# Designing a minibinder against flagellar protein FliS

The target is flagellar protein FliS from Bacillales.

Target sequence: MAIINPYQTYQQNSVMTASPQELTLMLYSGSVKFIKIAKRAMNDKNFQEKNTNIIKAQNIILELRSTLNSDIDMSTGLEQMYEYMYSRLLEANMKNDLEALEEVETLMTDMRNTWKQAMALARKN

Starting binder sequence: MSSSSSRSSRIERIERLLDALRVIIERLAERIADGNATPEIIAQFIILRRSYRKLKRRLERLRRR

Folding the sequences together gives this model.
Amino acid sequence: MAIINPYQTYQQNSVMTASPQELTLMLYSGSVKFIKIAKRAMNDKNFQEKNTNIIKAQNIILELRSTLNSDIDMSTGLEQMYEYMYSRLLEANMKNDLEALEEVETLMTDMRNTWKQAMALARKN
Amino acid sequence: MSSSSSRSSRIERIERLLDALRVIIERLAERIADGNATPEIIAQFIILRRSYRKLKRRLERLRRR
Repeated sequence: MAIINPYQTYQQNSVMTASPQELTLMLYSGSVKFIKIAKRAMNDKNFQEKNTNIIKAQNIILELRSTLNSDIDMSTGLEQMYEYMYSRLLEANMKNDLEALEEVETLMTDMRNTWKQAMALARKN
Repeated sequence: MSSSSSRSSRIERIERLLDALRVIIERLAERIADGNATPEIIAQFIILRRSYRKLKRRLERLRRR
């Protein structure tokens, strides 16, 4: 019953050319973008823009958690990292803690770059 | 001391995270060694190892303050 898979239908209707791995890369990239905007906003004391962009990054982390597969060993490790980053973003927003934003930016940037390299190698074989 | 208590809570959270990551990294390494590695598994192994190192450096900084 290949046609009744809701994930397959969602993929066809929402992102027809993007693989799940490419979607994950796009989510990492979006999260980094919003964190960078939030850092600038925090430095400029534009707290409304900071709040908006921290929430956008947190929503991307929730989406990343929803993309985890049923391989318990892999899913558990990334899920714990995502939970940590989500919590640090919450603390950054509540306390205007620039260092917490920079920590999450660094972690997420490394995840993006590593994921990109791994996907490139997998496409070659 | 509220500042000291808050830092202590962060230290404990990072310590628990590092302990969990170490176990998961070891299991991923075993899967790779057994030839049961997809590119996705290898990517996550590398991600988690790099995250572990960064969090460990963060922990060291928190302990000094």

All structures and binding changes here come from computation, not experiment.

## Variant 1

Problem: Binder Arg13 hydrogen-bonds to target Ser87 and forms a salt bridge with Glu91, but sits near the target's positive Arg88. What does changing arginine 13 to glutamate do?

Solution: The variant ranks about level with the starting design, which remains the baseline. Glu13 rests against target Tyr84, and relief from repulsion may offset the lost bonds.

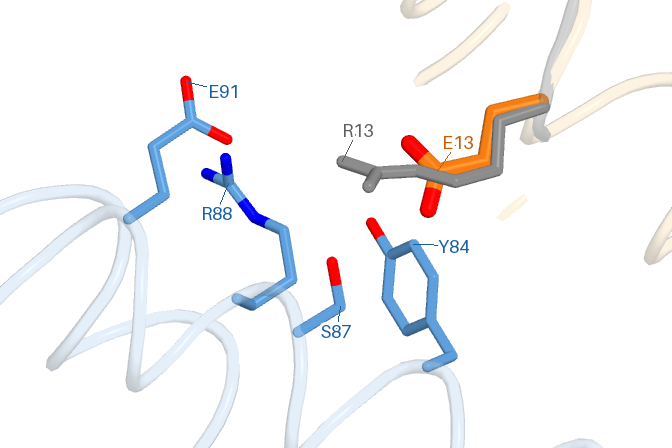
Arginine 13 (gray) to glutamate (orange), with target Tyr84, Ser87, Arg88 and Glu91 in blue. These views use one predicted model apiece and draw its polar contacts as dashes; a bond that most other predictions lack is treated as absent in the text.

## Variant 2

Problem: What if the same polar contacts are exchanged for a ring, with arginine 13 to tyrosine?

Solution: Predicted binding hardly changes, and the baseline stays. Tyr13 meets target Tyr84, while binder Arg10 takes over the salt bridge to Glu91, perhaps compensating.

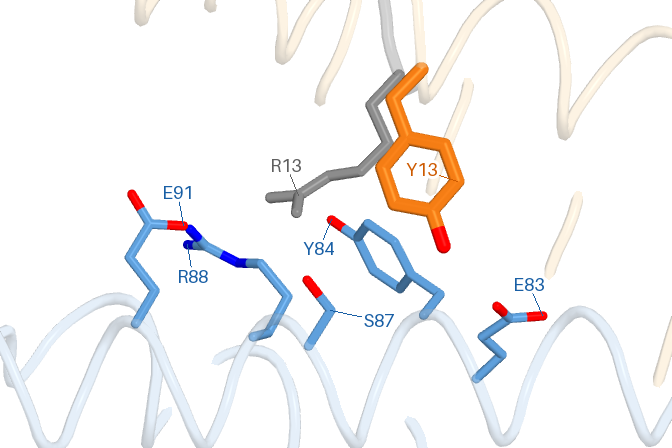
Arginine 13 to tyrosine, near target Tyr84, Arg88 and Glu91.

## Variant 3

Problem: Binder Arg31 pairs with target Asp71, Ile47 touches target Met111, Thr114 and Trp115, and Ser51 meets target Met81. How do arginine 31 to threonine, isoleucine 47 to methionine and serine 51 to isoleucine fare together?

Solution: They rank lower and are dropped. No reliable bound structure emerges, so contacts cannot show which substitution is responsible.

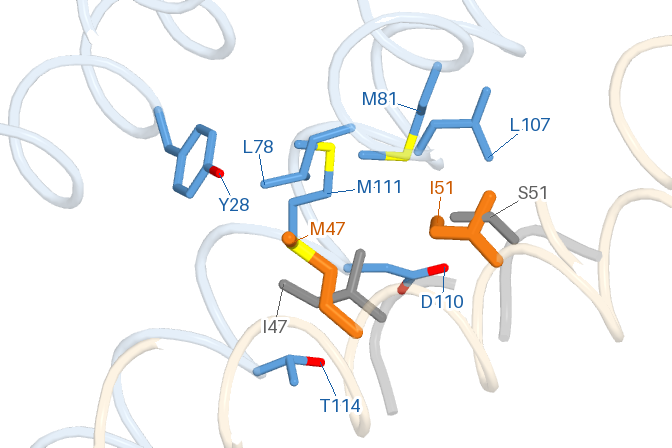
Isoleucine 47 to methionine and serine 51 to isoleucine, near target Met81, Met111 and Thr114.

## Variant 4

Problem: Lys56, on the binder's second helix, makes no lasting target contact. Does lysine 56 to glutamate matter?

Solution: The rank stays about the same, as does the baseline. Glu56 also lacks a steady partner, which probably explains the tolerance.

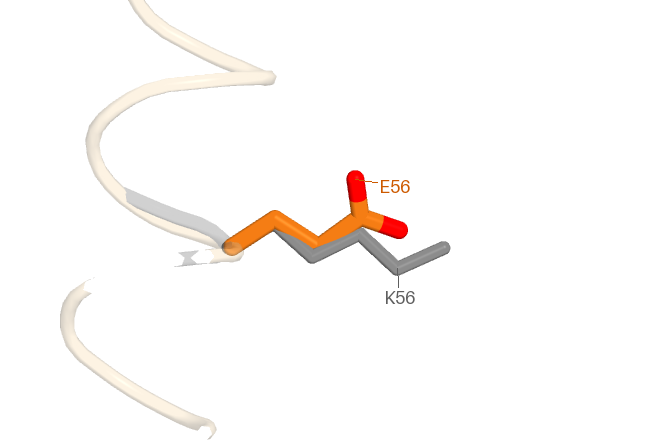
Lysine 56 to glutamate, with no target residue close enough to draw.

## Variant 5

Problem: Ile24, on the binder's first helix, lies against target Thr76 and Gly77. What follows from isoleucine 24 to serine?

Solution: The substitution is predicted to strengthen binding greatly and sets a new baseline. Ser24 hydrogen-bonds to target Thr76 and the Gly77 backbone, while binder Leu21 and Leu48 gain contact with target Gly77 and Leu78, respectively. Glycine leaves its backbone accessible, so a small polar partner may let the helices settle closer.

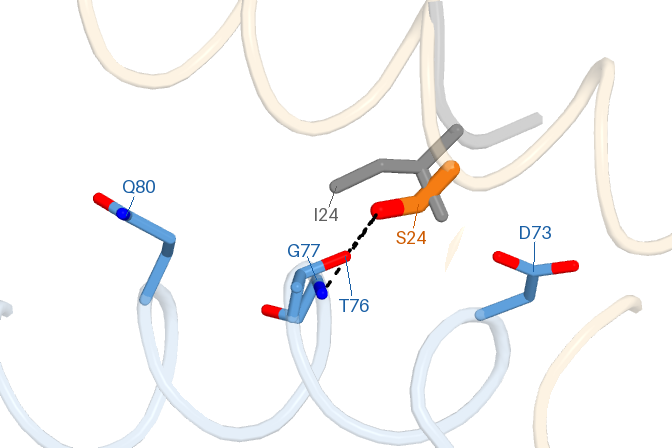
Isoleucine 24 to serine, beside target Thr76 and Gly77.

## Variant 6

Problem: Binder Ala43 touches target Trp115. How does alanine 43 to tryptophan compare?

Solution: It ranks lower, so alanine stays. Trp43 contacts target Gln21, Trp115 and Ala118 and hydrogen-bonds to the Ala118 backbone, but binder Glu40 loses its bond to Gln21. The ring may crowd its neighbors.

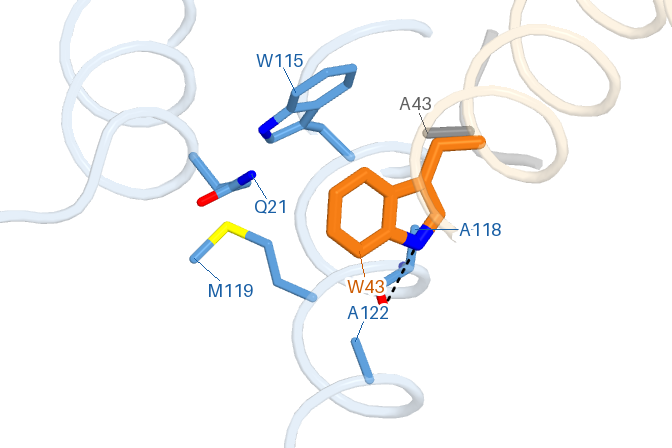
Alanine 43 to tryptophan, near target Gln21, Trp115 and Ala118.

## Variant 7

Problem: Binder Leu55 sits against target Met81 and Tyr84. What does leucine 55 to tyrosine do?

Solution: It is predicted to weaken binding and is discarded. Tyr55 keeps target Tyr84, reaches Leu107 and hydrogen-bonds to Glu103, but leaves Met81. Binder Ile14 and Lys54 also lose packing, suggesting that the larger ring disturbs the fit.

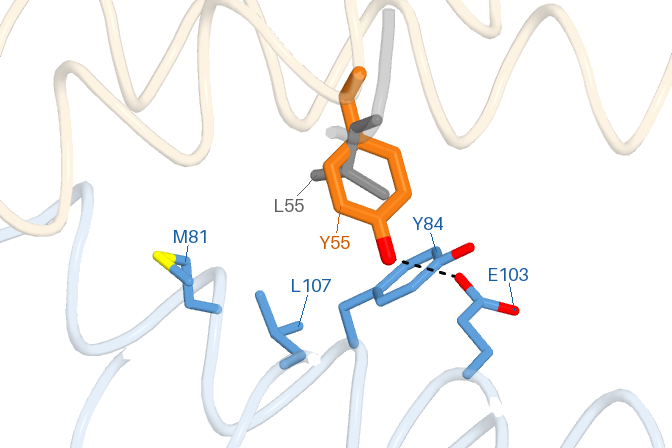
Leucine 55 to tyrosine, among target Met81, Tyr84, Glu103 and Leu107.

## Variant 8

Problem: Binder Ile41 now has no steady partner, Ile47 touches target Met111 and Thr114, and binder Arg50 hydrogen-bonds to Thr114. What about isoleucine 41 to glutamate, isoleucine 47 to alanine and arginine 50 to threonine?

Solution: The variant ranks far lower and is dropped. Its bound arrangement is uncertain. Lost nonpolar bulk at 47 is a plausible cause, but is not isolated.

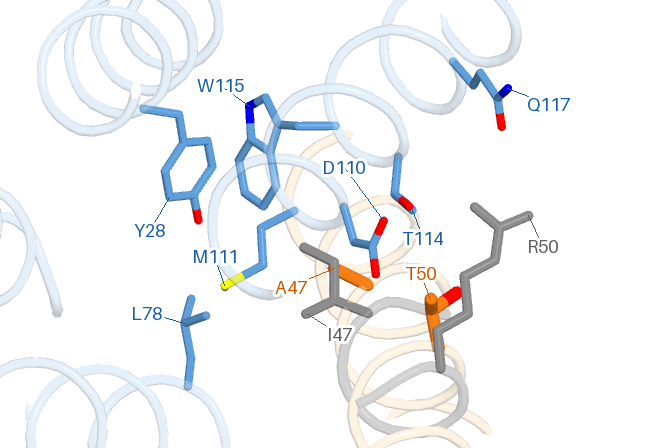
Isoleucine 47 to alanine and arginine 50 to threonine, near target Met111, Thr114 and Trp115.

## Variant 9

Problem: Binder Arg58 forms salt bridges with target Glu99 and Glu103, close to Arg88. Does arginine 58 to lysine make a difference?

Solution: It ranks higher and becomes the baseline. Lys58 keeps only the Glu103 bridge and remains near Arg88. Binder Arg10 moves clear of Arg88, possibly easing repulsion, but packing is lost elsewhere and the contacts give no clear explanation.

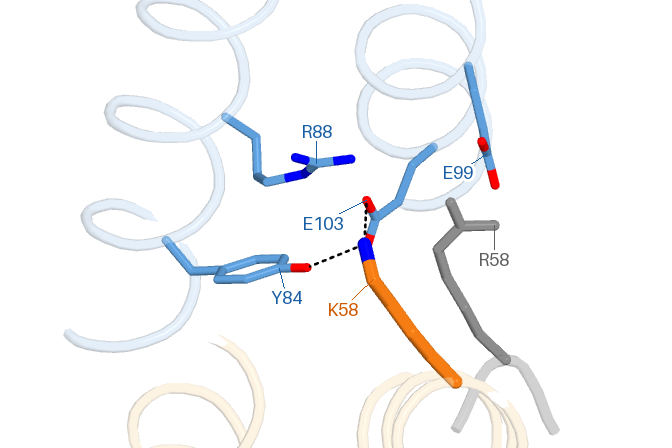
Arginine 58 to lysine, near target Arg88, Glu99 and Glu103.

## Variant 10

Problem: Binder Leu17 nestles against target Gln80, Met81 and Tyr84. How does leucine 17 to histidine fare?

Solution: Binding is predicted to weaken sharply, so leucine stays. His17 hydrogen-bonds to target Gln80 and touches Glu83 and Tyr84, but loses Met81. Polar bonds apparently cannot replace this hydrophobic packing.

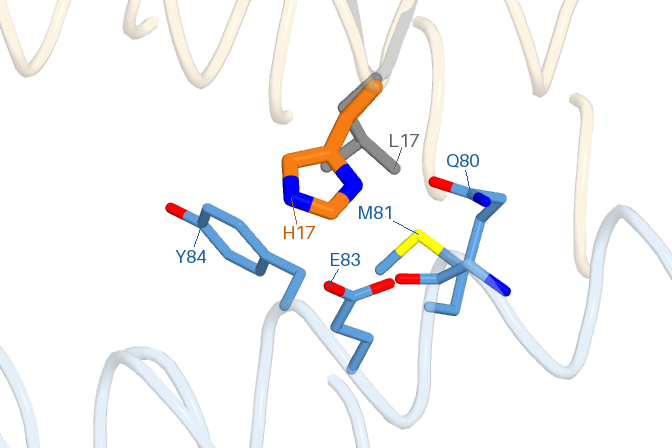
Leucine 17 to histidine, with target Gln80, Met81, Glu83 and Tyr84.

## Variant 11

Problem: Binder Ser8 has no steady partner, and Glu40 bonds to target Gln21 and touches Trp115. Binder Lys54 touches target Thr106 and pairs with Asp110. What comes of serine 8 to alanine, glutamate 40 to aspartate and lysine 54 to phenylalanine?

Solution: The variant ranks higher, and all three enter the baseline. Ala8 stays free, Asp40 keeps the same partners, and Phe54 lies across target Glu103, Thr106 and Leu107. Binder Lys58 gains a bridge to target Glu99. The ring's packing may help, though no substitution is tested alone.

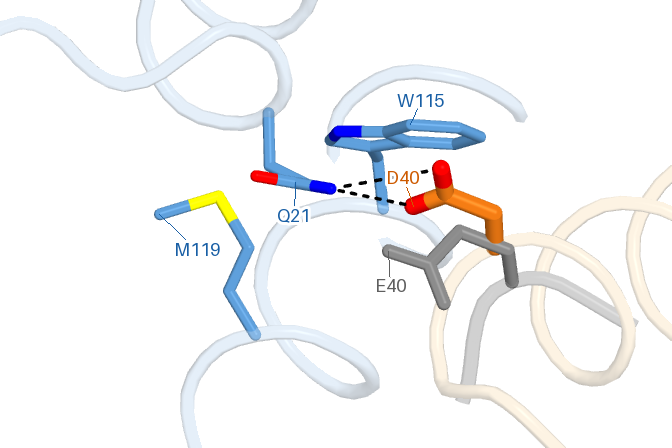
Glutamate 40 to aspartate, near target Gln21 and Trp115.

## Variant 12

Problem: Binder Ile47 contacts target Met111, Thr114 and Trp115. What happens with an isomer, isoleucine 47 to leucine?

Solution: It ranks far lower, leaving the baseline unchanged. Leu47 trades target Thr114 for Tyr28, and binder Arg50, Phe54 and Leu55 each lose some packing. Different branching probably shifts how the second helix sits.

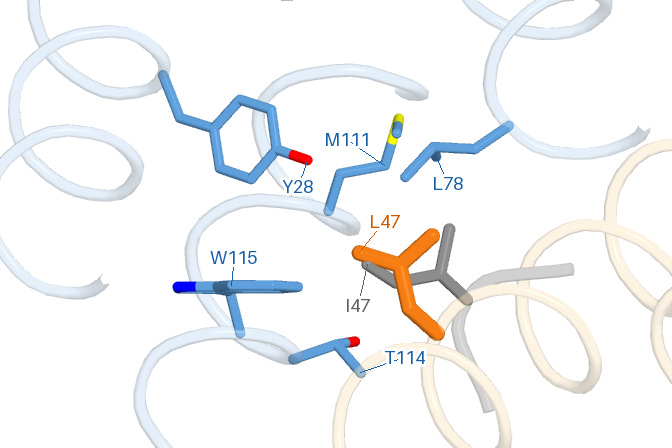
Isoleucine 47 to leucine, among target Tyr28, Met111, Thr114 and Trp115.

## Variant 13

Problem: Binder Leu48 rests on target Gly77 and Leu78. What does leucine 48 to tyrosine bring?

Solution: Predicted binding weakens, and leucine stays. Tyr48 keeps those partners, adds target Met81 and bonds to the Met74 and Leu78 backbones. Binder Leu55 loses Met81, however, so the ring may disrupt neighboring packing.

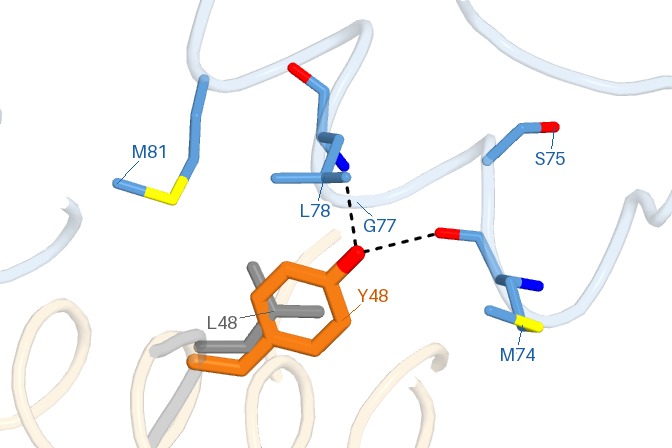
Leucine 48 to tyrosine, near target Met74, Gly77, Leu78 and Met81.

## Variant 14

Problem: At that same spot on target Gly77 and Leu78, how does leucine 48 to glutamine compare?

Solution: It ranks lower than the baseline and is dropped. Gln48 retains only Gly77. Both replacements suggest a preference for a medium-sized nonpolar side chain.

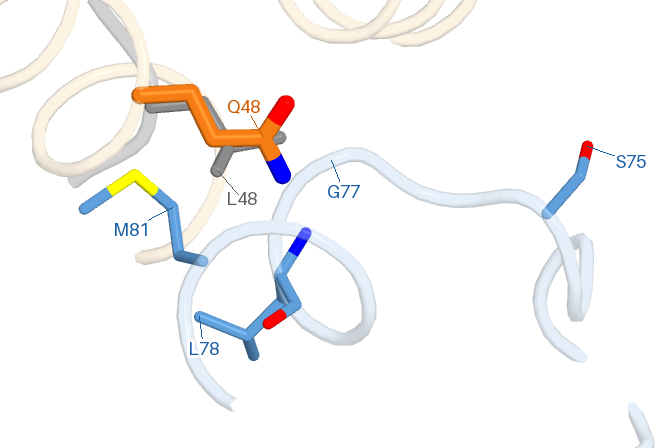
Leucine 48 to glutamine, beside target Gly77 and Leu78.

## Variant 15

Problem: Binder Arg31 grazes target Ile72 and Asp73, Asp40 engages target Gln21 and Trp115, and Lys58 pairs with target Glu99 and Glu103. What about arginine 31 to alanine, aspartate 40 to glutamate and lysine 58 to arginine?

Solution: The rank barely moves, so the baseline holds. Ala31 brushes target Met74, Glu40 keeps only target Trp115, and Arg58 just reaches the glutamates. These polar contacts may be dispensable, or opposing effects may cancel.

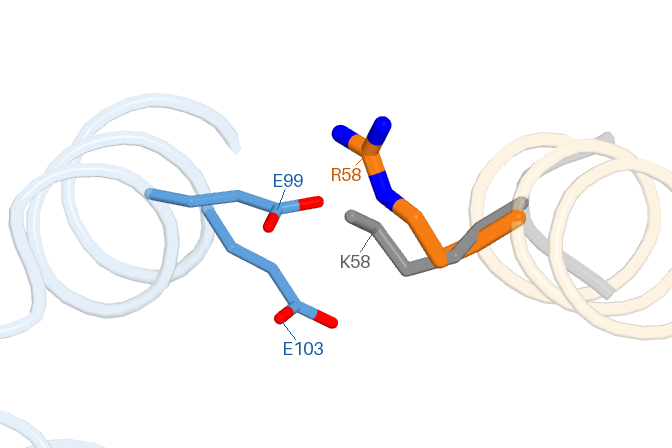
Lysine 58 to arginine, with target Glu99 and Glu103.

## Variant 16

Problem: Binder Ile46 leans on target Thr114. What is the effect of isoleucine 46 to tyrosine?

Solution: Predicted binding is similar, and isoleucine stays. Tyr46 only skims Thr114, and binder Arg50 loses packing against target Asp110, suggesting that neither contact contributes much.

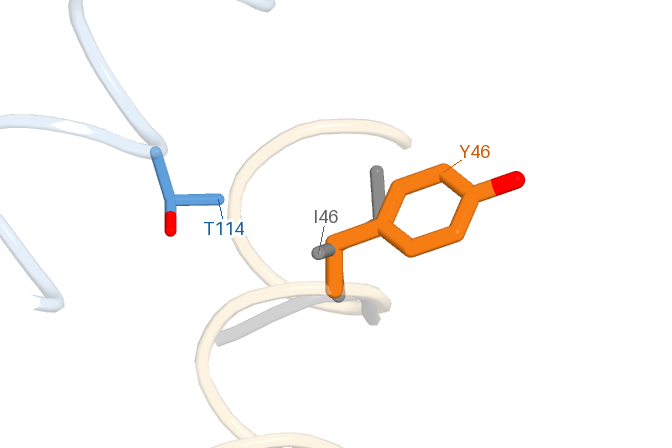
Isoleucine 46 to tyrosine, beside target Thr114.

## Variant 17

Problem: Binder Asp40 engages target Gln21 and Trp115, Gln44 bonds to target Asp73 and Ser75 and touches Leu78, and Leu55 meets target Met81 and Tyr84. How do aspartate 40 to serine, glutamine 44 to isoleucine and leucine 55 to tryptophan fare?

Solution: Together they rank far lower and are discarded. Ser40 keeps only target Gln21, Ile44 touches target Met74, Leu78 and Trp115, and Trp55 adds target Leu107. Lost hydrogen bonds at 44 or bulk at 55 could be responsible.

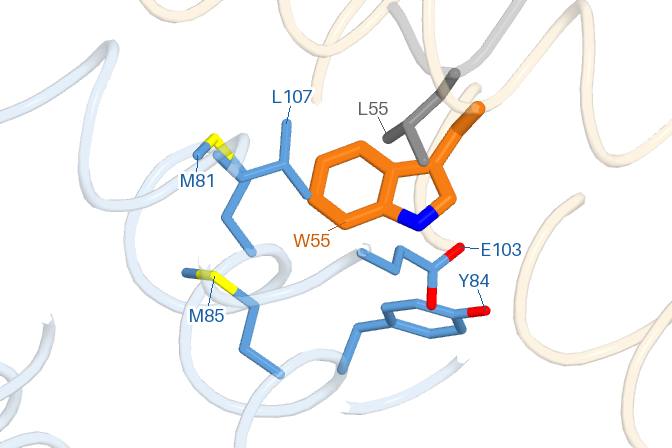
Leucine 55 to tryptophan, near target Met81, Tyr84 and Leu107.

## Variant 18

Problem: Binder Pro39, early in the second helix, touches target Ala122. What does proline 39 to glutamate do?

Solution: The variant ranks lower, so proline stays. Glu39 still touches Ala122, leaving the drop unexplained by contacts. Proline's rigidity may help position the helix.

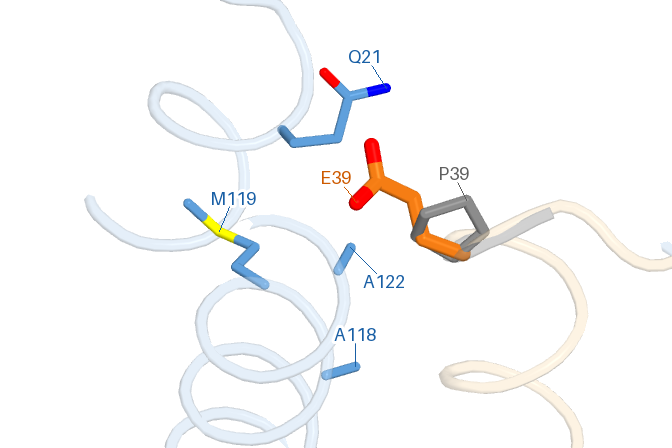
Proline 39 to glutamate, near target Ala118 and Ala122.

## What FliS wants from a binder

The best design is variant 11, which ranks far higher than the start and carries Ala8, Ser24, Asp40, Phe54 and Lys58.

Final sequence: MSSSSSRASRIERIERLLDALRVSIERLAERIADGNATPDIIAQFIILRRSYRFLKRKLERLRRR

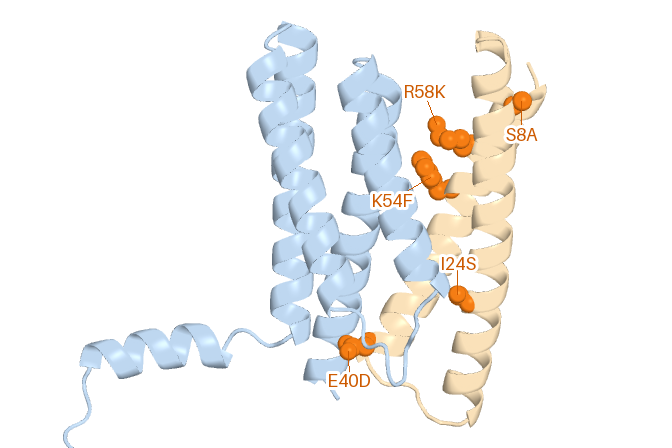
The final complex, with the target pale blue, the binder pale orange and side chains that differ from the start as orange spheres.

The predictions favor a closely fitted hydrophobic core: binder Leu17 and Leu55 against target Met81 and Tyr84, binder Leu48 against target Gly77 and Leu78, and binder Ile47 against target Met111, Thr114 and Trp115. The clearest gain comes from a small hydrogen-bonding serine at 24, facing target Gly77.

Around this core, they favor proline at 39, alanine at 43 and lysine at 58, near target Glu99 and Glu103. Glutamine at 44 and phenylalanine at 54 look useful, though only combined substitutions support them. Binder positions 13, 46 and 56 tolerate the replacements tried.

They disfavor polar replacements at 17 and 48, large rings at 43, 48 and 55, and even leucine at 47. On this surface, predicted binding seems to depend more on matching shape than on adding contacts.